# Nanobody swaps against a bacterial DUF5329 domain-containing protein

Target, a bacterial DUF5329 domain-containing protein: MLMILSFHTSCFAGTTEEIASLLLFVEQSGCTFIRNGKHYDAPEARKHIAKKYNYFKDRIHTAEEFIHYSATKSTMSGQPYRVVCNGEGMTSSDWLLAELDKVRTTILEEDHETPDNNTDD

Starting nanobody, numbered sequentially along its chain: QVQLVESGGGLVQAGGSLRLSCAASGSDFPYIAMGWYRQAPGKQRELVAAIDFDGNIKYADSVKGRFTISRDNAKNTVYLQMNSLKPGDTAVYYCNLRTETPRGTLDYWGQGTQVTVSS

Structure prediction before any mutation:
Amino acid sequence: MLMILSFHTSCFAGTTEEIASLLLFVEQSGCTFIRNGKHYDAPEARKHIAKKYNYFKDRIHTAEEFIHYSATKSTMSGQPYRVVCNGEGMTSSDWLLAELDKVRTTILEEDHETPDNNTDD
Amino acid sequence: QVQLVESGGGLVQAGGSLRLSCAASGSDFPYIAMGWYRQAPGKQRELVAAIDFDGNIKYADSVKGRFTISRDNAKNTVYLQMNSLKPGDTAVYYCNLRTETPRGTLDYWGQGTQVTVSS
Repeated sequence: MLMILSFHTSCFAGTTEEIASLLLFVEQSGCTFIRNGKHYDAPEARKHIAKKYNYFKDRIHTAEEFIHYSATKSTMSGQPYRVVCNGEGMTSSDWLLAELDKVRTTILEEDHETPDNNTDD
Repeated sequence: QVQLVESGGGLVQAGGSLRLSCAASGSDFPYIAMGWYRQAPGKQRELVAAIDFDGNIKYADSVKGRFTISRDNAKNTVYLQMNSLKPGDTAVYYCNLRTETPRGTLDYWGQGTQVTVSS
């Protein structure tokens, strides 16, 4: 049995915690966010993503769905959101999916620091 | 099944007004935008006006100041008030509903309503 902490019903990060981590990552990034050719700072981007999250809440059951519905593209134009960090740009979707992978990999490595049978990912 | 019920088209003299209405129902997926497109004979369908779930509005340059889009969220109905109509506004006007699914964006279209503006 893998117990990270004993004060919740779950011993690993759930969807709610993954989404919270992604929102915090956006807020603390210091990156520039581009929607429909306009530039926004990280707190503005976090606020906008959170508004979309609230609108799509009933459809969001995974962190991937959160990224898809809340942080991927403009509702008006369909144009992908972009992020620029230290002069390097990529889509917001790819940027957040990469962070999600890091969150999940770190949790798995901490839970299975010794060799065991849970190495499939 | 998605249903888009359009009304309000017709024949009007240049300088006149018409109000289009479109009610949407039956989608299993969230509505992210509604709007109006138009198509004149021999031309591609073009955006006229759209309003998203957050209330952001976009107009074609050719209609700014003359057309006003609005939405009744309780009825999932979008309206287009068309003032100062010109013969160049003559087209079939289509209601559009945009939804978001896990696989991407889906657009639904009404049957179209004819707007004819005579000189």

All structures and binding effects described here come from computation, and none was measured.

## Trial 1: Pro30Lys and Pro102Leu

In the binder's CDR1, Pro30 rested against target Phe56 and Arg59, while Pro102 in CDR3 only grazed target His68 and Tyr69. With both swaps, predicted affinity was higher, and this became the parent sequence. Lys30 kept proline's contacts, lay along target Tyr55, hydrogen-bonded to its backbone and formed a salt bridge with target Asp58. Leu102 settled against target Glu65, His68 and Tyr69. Both longer side chains reached more helical surface, so either could have contributed.

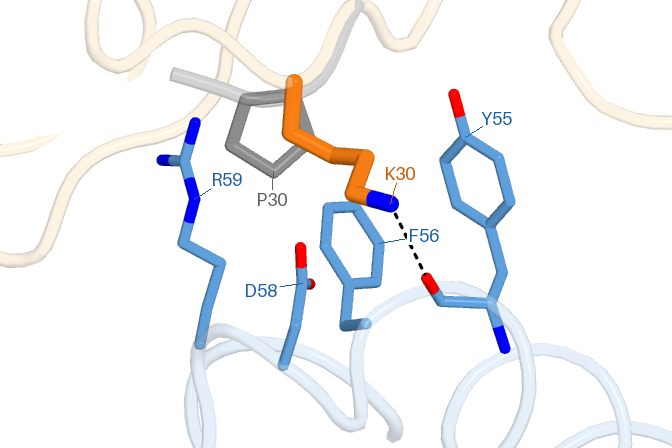
Pro30Lys beside target Tyr55, Phe56, Asp58 and Arg59, with the old side chain gray, the new one orange and target residues blue. Here and below, any dashes link polar atoms that lie close in one sampled model; a bond that most other predictions lack is treated as absent in the text.

## Trial 2: Arg98Ser and Thr105Glu

Both swaps fell in CDR3, where Arg98 hydrogen-bonded to the backbone of target Met76 and Thr105 to target Lys73. The variant was predicted to bind far worse and was dropped. No reliable complex emerged, though serine was probably too short to replace arginine's bond.

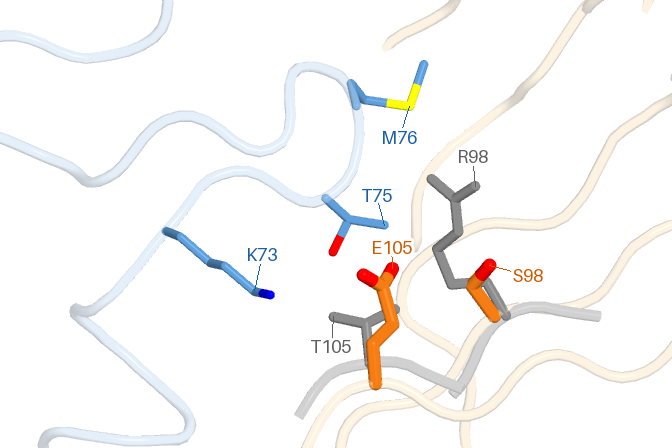
Arg98Ser and Thr105Glu with target Lys73, Thr75 and Met76.

## Trial 3: Phe29Gly, Ala33Val and Leu106Gln

Binder Phe29 brushed target Arg59, Ala33 brushed target Met76, and Leu106 had no lasting contact. Predicted affinity was essentially unchanged, so the parent sequence stayed. Val33 nestled against target Thr75 and Met76, while Gly29 and Gln106 held no steady contacts. Binder Ile32 also reached target Tyr55, and Thr99 and Glu100 bonded to target Arg59, without apparent net benefit.

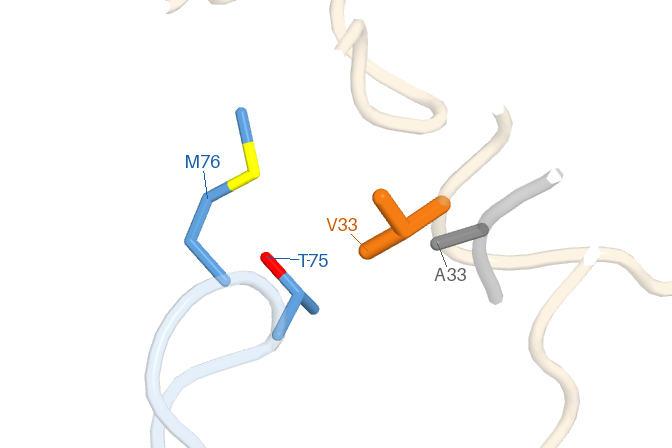
Ala33Val next to target Thr75 and Met76.

## Trial 4: Thr101Tyr and Thr105Ile

Binder Thr101 bonded through its backbone to target His68, and Thr105 bonded to target Lys73. These swaps were predicted to impair binding and were not kept. Tyr101 leaned on target Arg59 instead, and Ile105, lacking a hydroxyl, lost contact. In CDR2, Asp52 and Phe53 left target Thr75, and Asp54 switched its salt bridge from target Lys51 to Lys52, suggesting that the whole binder had shifted.

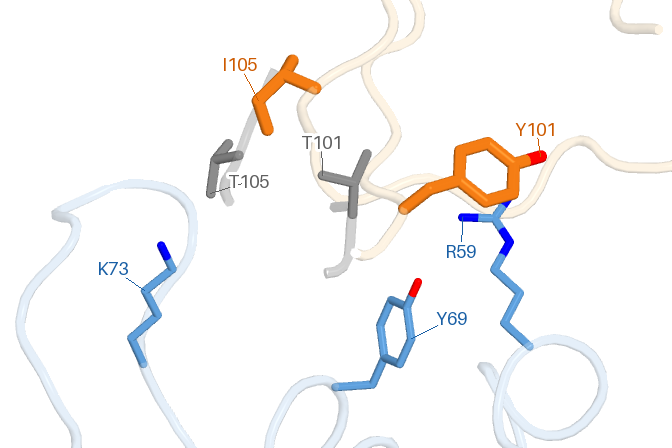
Thr101Tyr and Thr105Ile with target Arg59, Tyr69 and Lys73.

## Trial 5: Ile32Arg, Asp52Ser and Lys58Glu

Binder Ile32 sat against target Phe56 and Thr75. Binder Asp52 bonded to that threonine and touched target Met76, which binder Lys58 barely reached. Predicted affinity was much lower, and the swaps were discarded. The binder could not be placed with confidence; forcing a charged arginine into isoleucine's nonpolar spot was one plausible cause.

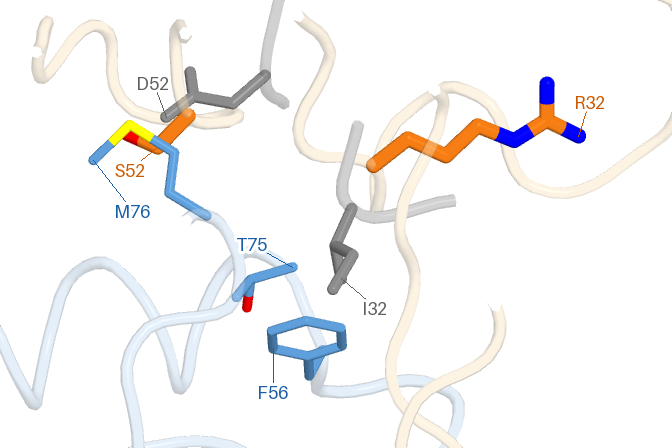
Ile32Arg and Asp52Ser near target Phe56, Thr75 and Met76.

## Trial 6: Asp28Tyr, Phe53Met and Asp54Ser

Binder Asp28 and Asp54 formed salt bridges with target Arg59 and Lys51, respectively, and Phe53 lay against target Lys52, Tyr55 and Thr75. The trio was predicted to impair binding severely, leaving the parent sequence in place. No dependable structure resulted, but removing two acids and an aromatic ring probably weakened the fit to this basic helix.

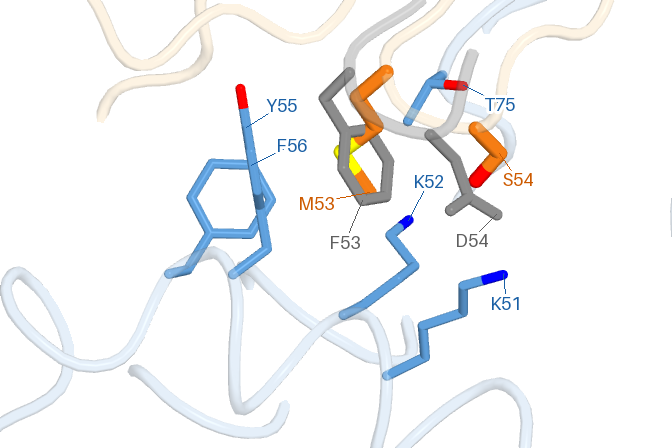
Phe53Met and Asp54Ser with target Lys51, Lys52, Tyr55, Phe56 and Thr75.

## Trial 7: Phe29Gly, Lys30Pro and Ala33Val

Binder Phe29 and Ala33 made only glancing contacts, whereas Lys30 engaged target Tyr55, Phe56, Asp58 and Arg59. This variant was predicted to bind worse and was set aside. Gly29's backbone bonded to target Arg59 and Val33 met target Thr75 and Met76, but Pro30 offered only packing, and Thr105 released target Lys73. Since the other two swaps had appeared in the neutral third trial, losing lysine's salt bridge and hydrogen bond was the likeliest cost.

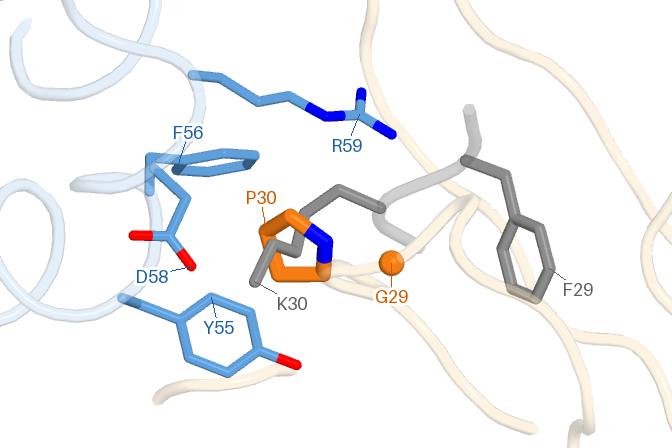
Lys30Pro and Phe29Gly beside target Tyr55, Phe56, Asp58 and Arg59.

## Trial 8: Lys30Val and Glu100Leu

Binder Lys30 held target Tyr55 and Asp58, while Glu100 bonded to target His68, touched Tyr69 and paired with Lys73. Predicted affinity was lower, so neither swap was retained. Val30 still lay against target Tyr55, Phe56 and Arg59, and Leu100 against Tyr69, but both positions lost their polar bonds, as did Thr105. Nonpolar contact apparently could not cover the combined loss.

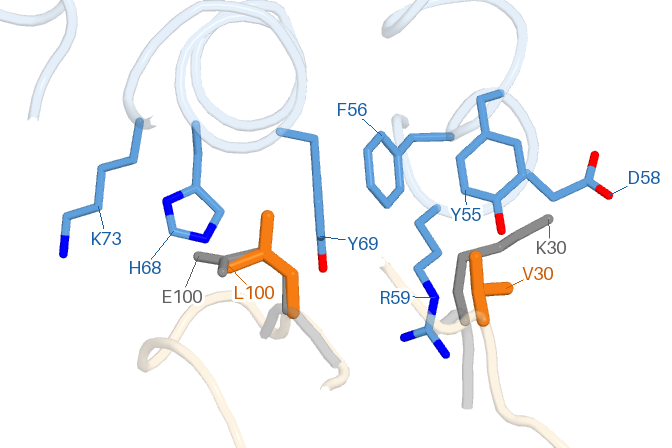
Lys30Val and Glu100Leu among target Tyr55, Phe56, Asp58, Arg59, His68, Tyr69 and Lys73.

## Trial 9: Lys58Arg and Thr101Ile

Binder Lys58 skimmed target Met76, and Thr101's backbone bonded to target His68. The pair was predicted to bind much worse and went no further. Its placement was uncertain, and the old contacts did not explain so large a drop.

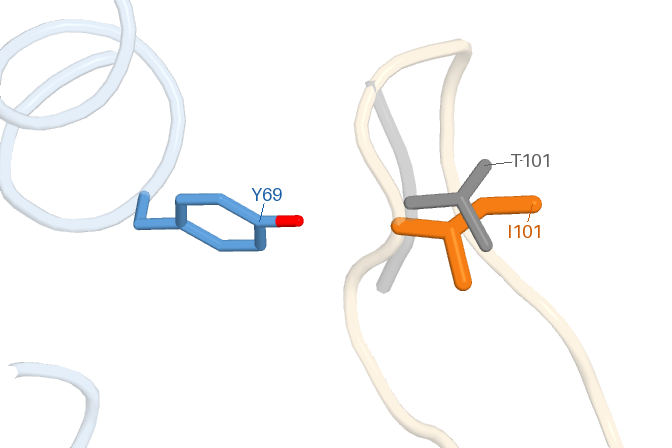
Thr101Ile near target Tyr69.

## Trial 10: Phe29Gly, Tyr31Pro and Thr101Asp

Binder Phe29 grazed target Arg59, while Tyr31 and Thr101 made backbone hydrogen bonds to target Tyr55 and His68, respectively. Together the swaps were predicted to improve binding, and all entered the parent sequence. Gly29, Pro31 and Asp101 made the same contacts as before, leaving the gain unexplained. Proline may have stiffened CDR1, or the extra acid may have suited a basic surface.

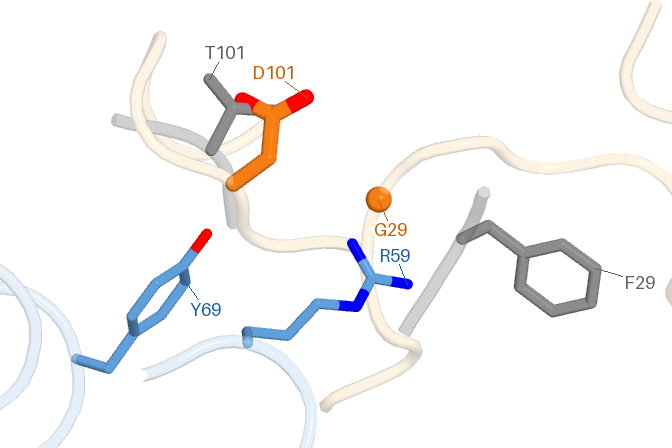
Thr101Asp and Phe29Gly with target Arg59 and Tyr69.

## Trial 11: Asp54Ser, Asp101Gly and Leu102Tyr

Binder Asp54 paired with target Lys51, Asp101 bonded to target His68, and Leu102 covered target Glu65, His68 and Tyr69. Predicted affinity was far lower, and the parent sequence stood. Gly101 and Tyr102 preserved their backbone bonds, but tyrosine lost leucine's packing and Ser54 hardly reached target Lys51. Binder Glu100 also lost its salt bridge and Lys30 left target Arg59, so the damage was probably spread across all three loops.

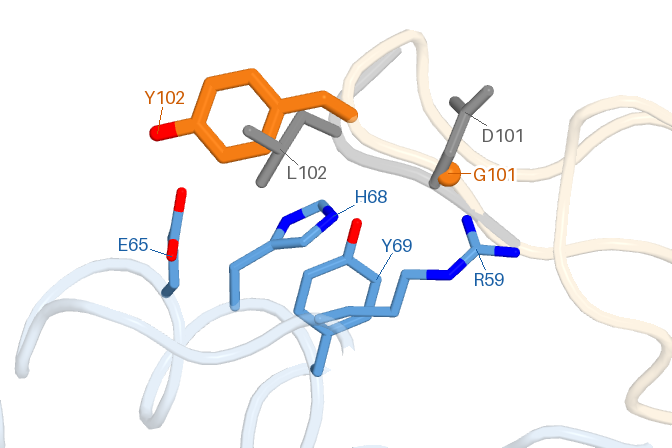
Leu102Tyr and Asp101Gly with target Arg59, Glu65, His68 and Tyr69.

## Trial 12: Lys30Pro, Glu100Ile and Leu102Pro

Binder Lys30 and Glu100 formed salt bridges with target Asp58 and Lys73, and Leu102 both packed against and bonded to target Tyr69. The swaps were predicted to impair binding greatly and were rejected. No credible arrangement was found, plausibly because the two prolines undid the first trial's gains.

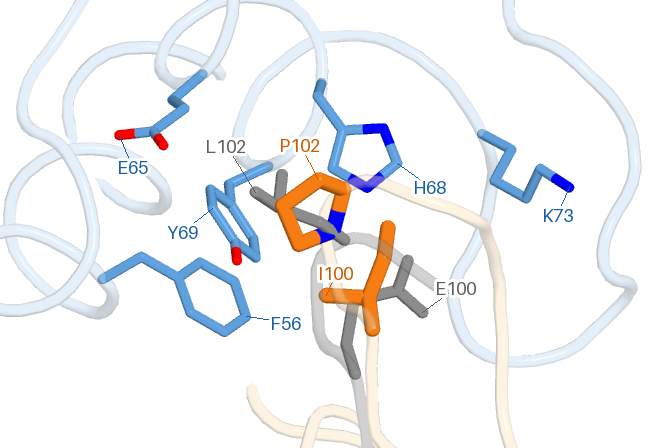
Glu100Ile and Leu102Pro near target Phe56, Glu65, His68, Tyr69 and Lys73.

## Trial 13: Asp52Glu, Arg98Gly and Leu102Glu

Binder Asp52 touched target Met76, Arg98 bonded to that residue's backbone, and Leu102 lay against target Glu65, His68 and Tyr69. Predicted affinity was again much lower, and nothing was carried forward. With no trustworthy model, the suspects were the missing arginine and an acid introduced beside target Glu65.

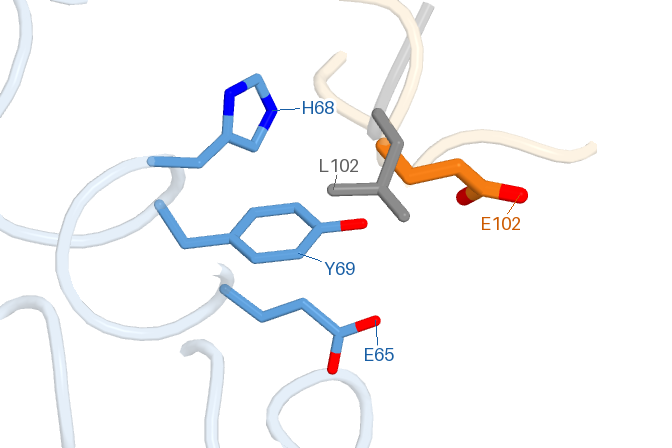
Leu102Glu beside target Glu65, His68 and Tyr69.

## Trial 14: Gly29Asp, Ala50Tyr and Leu102Asn

Binder Gly29 and Ala50 lightly touched target Arg59 and Met76, respectively, while Leu102 occupied its patch around target Tyr69. This combination was predicted to bind far worse and was abandoned. The complex was poorly defined; asparagine may have been too polar for leucine's patch, or tyrosine too bulky for alanine's space.

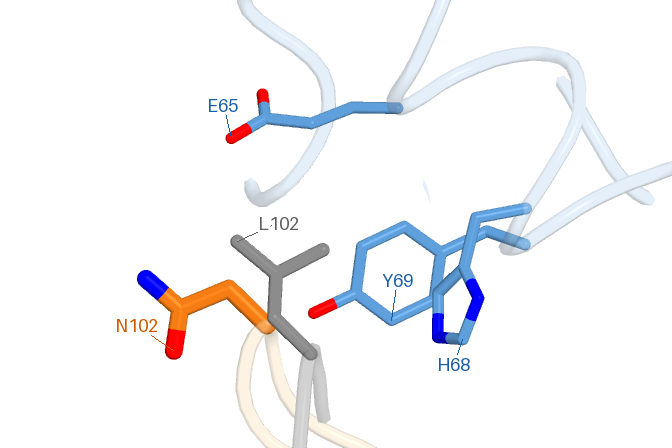
Leu102Asn beside target Glu65, His68 and Tyr69.

## Trial 15: Gly29Lys and Thr105Ser

Binder Gly29 sat at the edge of target Arg59, and Thr105 bonded to target Lys73. With these swaps predicted affinity was sharply lower, so the parent sequence remained. Lys29 brought a positive charge against target Arg59, and Ser105 held no steady contact. Binder Lys30 lost target Phe56, Asp58 and Arg59, suggesting that repulsion had displaced CDR1.

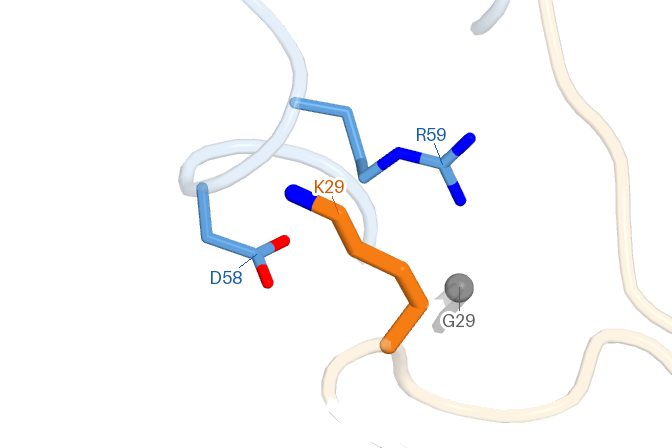
Gly29Lys near target Asp58 and Arg59, with the old binder overlaid on the new pose.

## Trial 16: Asp28Glu, Lys30Glu and Asn56Thr

Binder Asp28 bonded through its backbone to target Arg59, Lys30 paired with target Asp58, and Asn56 skimmed target Met76. The variant was predicted to bind much worse and was not adopted. No convincing binding mode appeared, but reversing the charge at binder position 30 probably turned a salt bridge into repulsion.

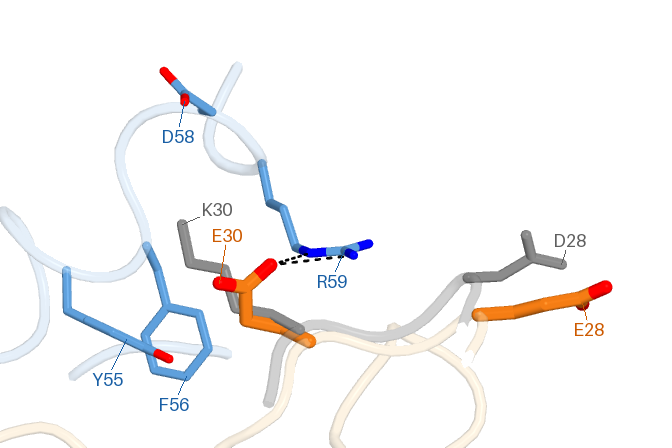
Lys30Glu and Asp28Glu with target Tyr55, Phe56, Asp58 and Arg59.

## Trial 17: Ala33Val, Lys58Asp and Glu100Leu

Binder Ala33 and Lys58 both grazed target Met76, and Glu100 engaged target His68, Tyr69 and Lys73. Predicted affinity was higher, making this the new parent sequence. Val33 packed against target Thr75 and Met76, and binder Asp58 stayed peripheral. Leu100 contacted both target Phe56 and Tyr69, apparently compensating for the polar bonds lost there and at Thr105. In the eighth trial, with Lys30 replaced, leucine had reached only Tyr69, so its value probably depended on context.

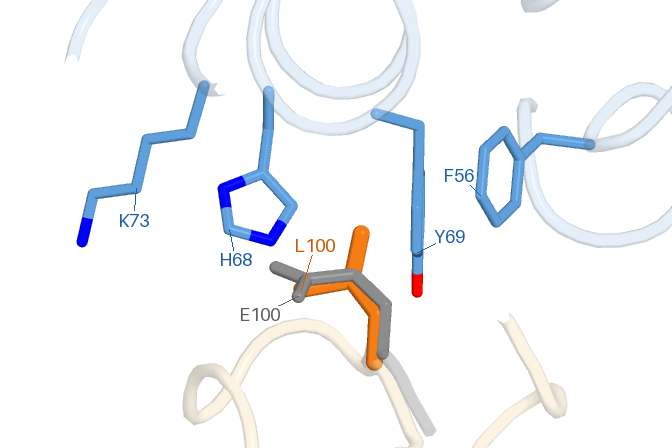
Glu100Leu among target Phe56, His68, Tyr69 and Lys73.

## Trial 18: Phe53Gly, Leu100Phe and Asp101Gly

Binder Phe53 lay against target Lys52, Tyr55 and Thr75, Leu100 against target Phe56 and Tyr69, and Asp101 bonded to target His68. These swaps were predicted to impair binding heavily and were discarded. The binder found no well-supported position; deleting Phe53's ring, crowding leucine's site and loosening CDR3 could each have contributed.

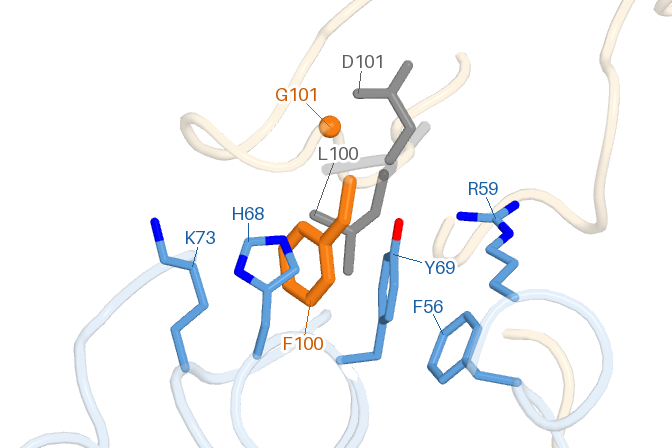
Leu100Phe and Asp101Gly with target Phe56, Arg59, His68, Tyr69 and Lys73.

## The final design and what the target wants

The best design came from trial 17: QVQLVESGGGLVQAGGSLRLSCAASGSDGKPIVMGWYRQAPGKQRELVAAIDFDGNIDYADSVKGRFTISRDNAKNTVYLQMNSLKPGDTAVYYCNLRTLDLRGTLDYWGQGTQVTVSS

It carried Phe29Gly, Pro30Lys, Tyr31Pro, Ala33Val, Lys58Asp, Glu100Leu, Thr101Asp and Pro102Leu. It was predicted to bind far better than the starting nanobody, with moderate confidence in the modelled interface.

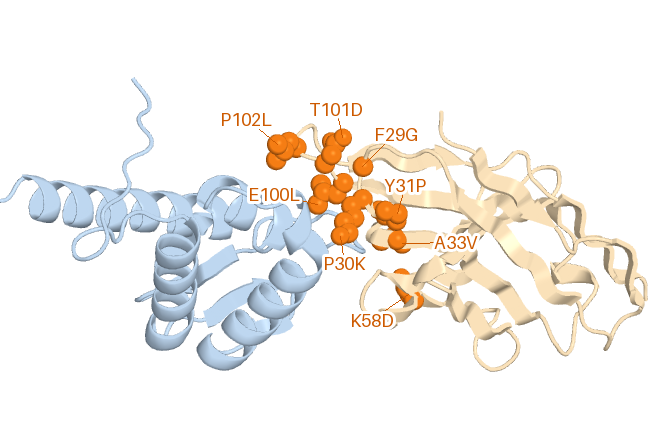
The final complex, with the target pale blue, the binder pale orange and side chains that differ from the start as orange spheres.

The predictions favored a nonpolar centre bordered by matched charges, though grouped swaps left individual contributions uncertain. Binder Ile32, Val33, Phe53, Leu100 and Leu102 covered target Tyr55, Phe56, Tyr69, Thr75 and Met76. Around them, the preferred binder residues were Lys30 facing target Asp58, Asp54 facing target Lys51, and Asp52 and a long Arg98 bonding to the target's Thr75–Met76 loop. Binder positions 28, 31 and 101 bonded through their backbones, with proline at 31 and aspartate at 101 part of a predicted gain.

The predictions argued against a positive charge at binder position 29, replacing Lys30 or Leu102, shortening Arg98, putting bulky hydrophobic residues at 101, and removing Phe53's ring or Asp54's charge.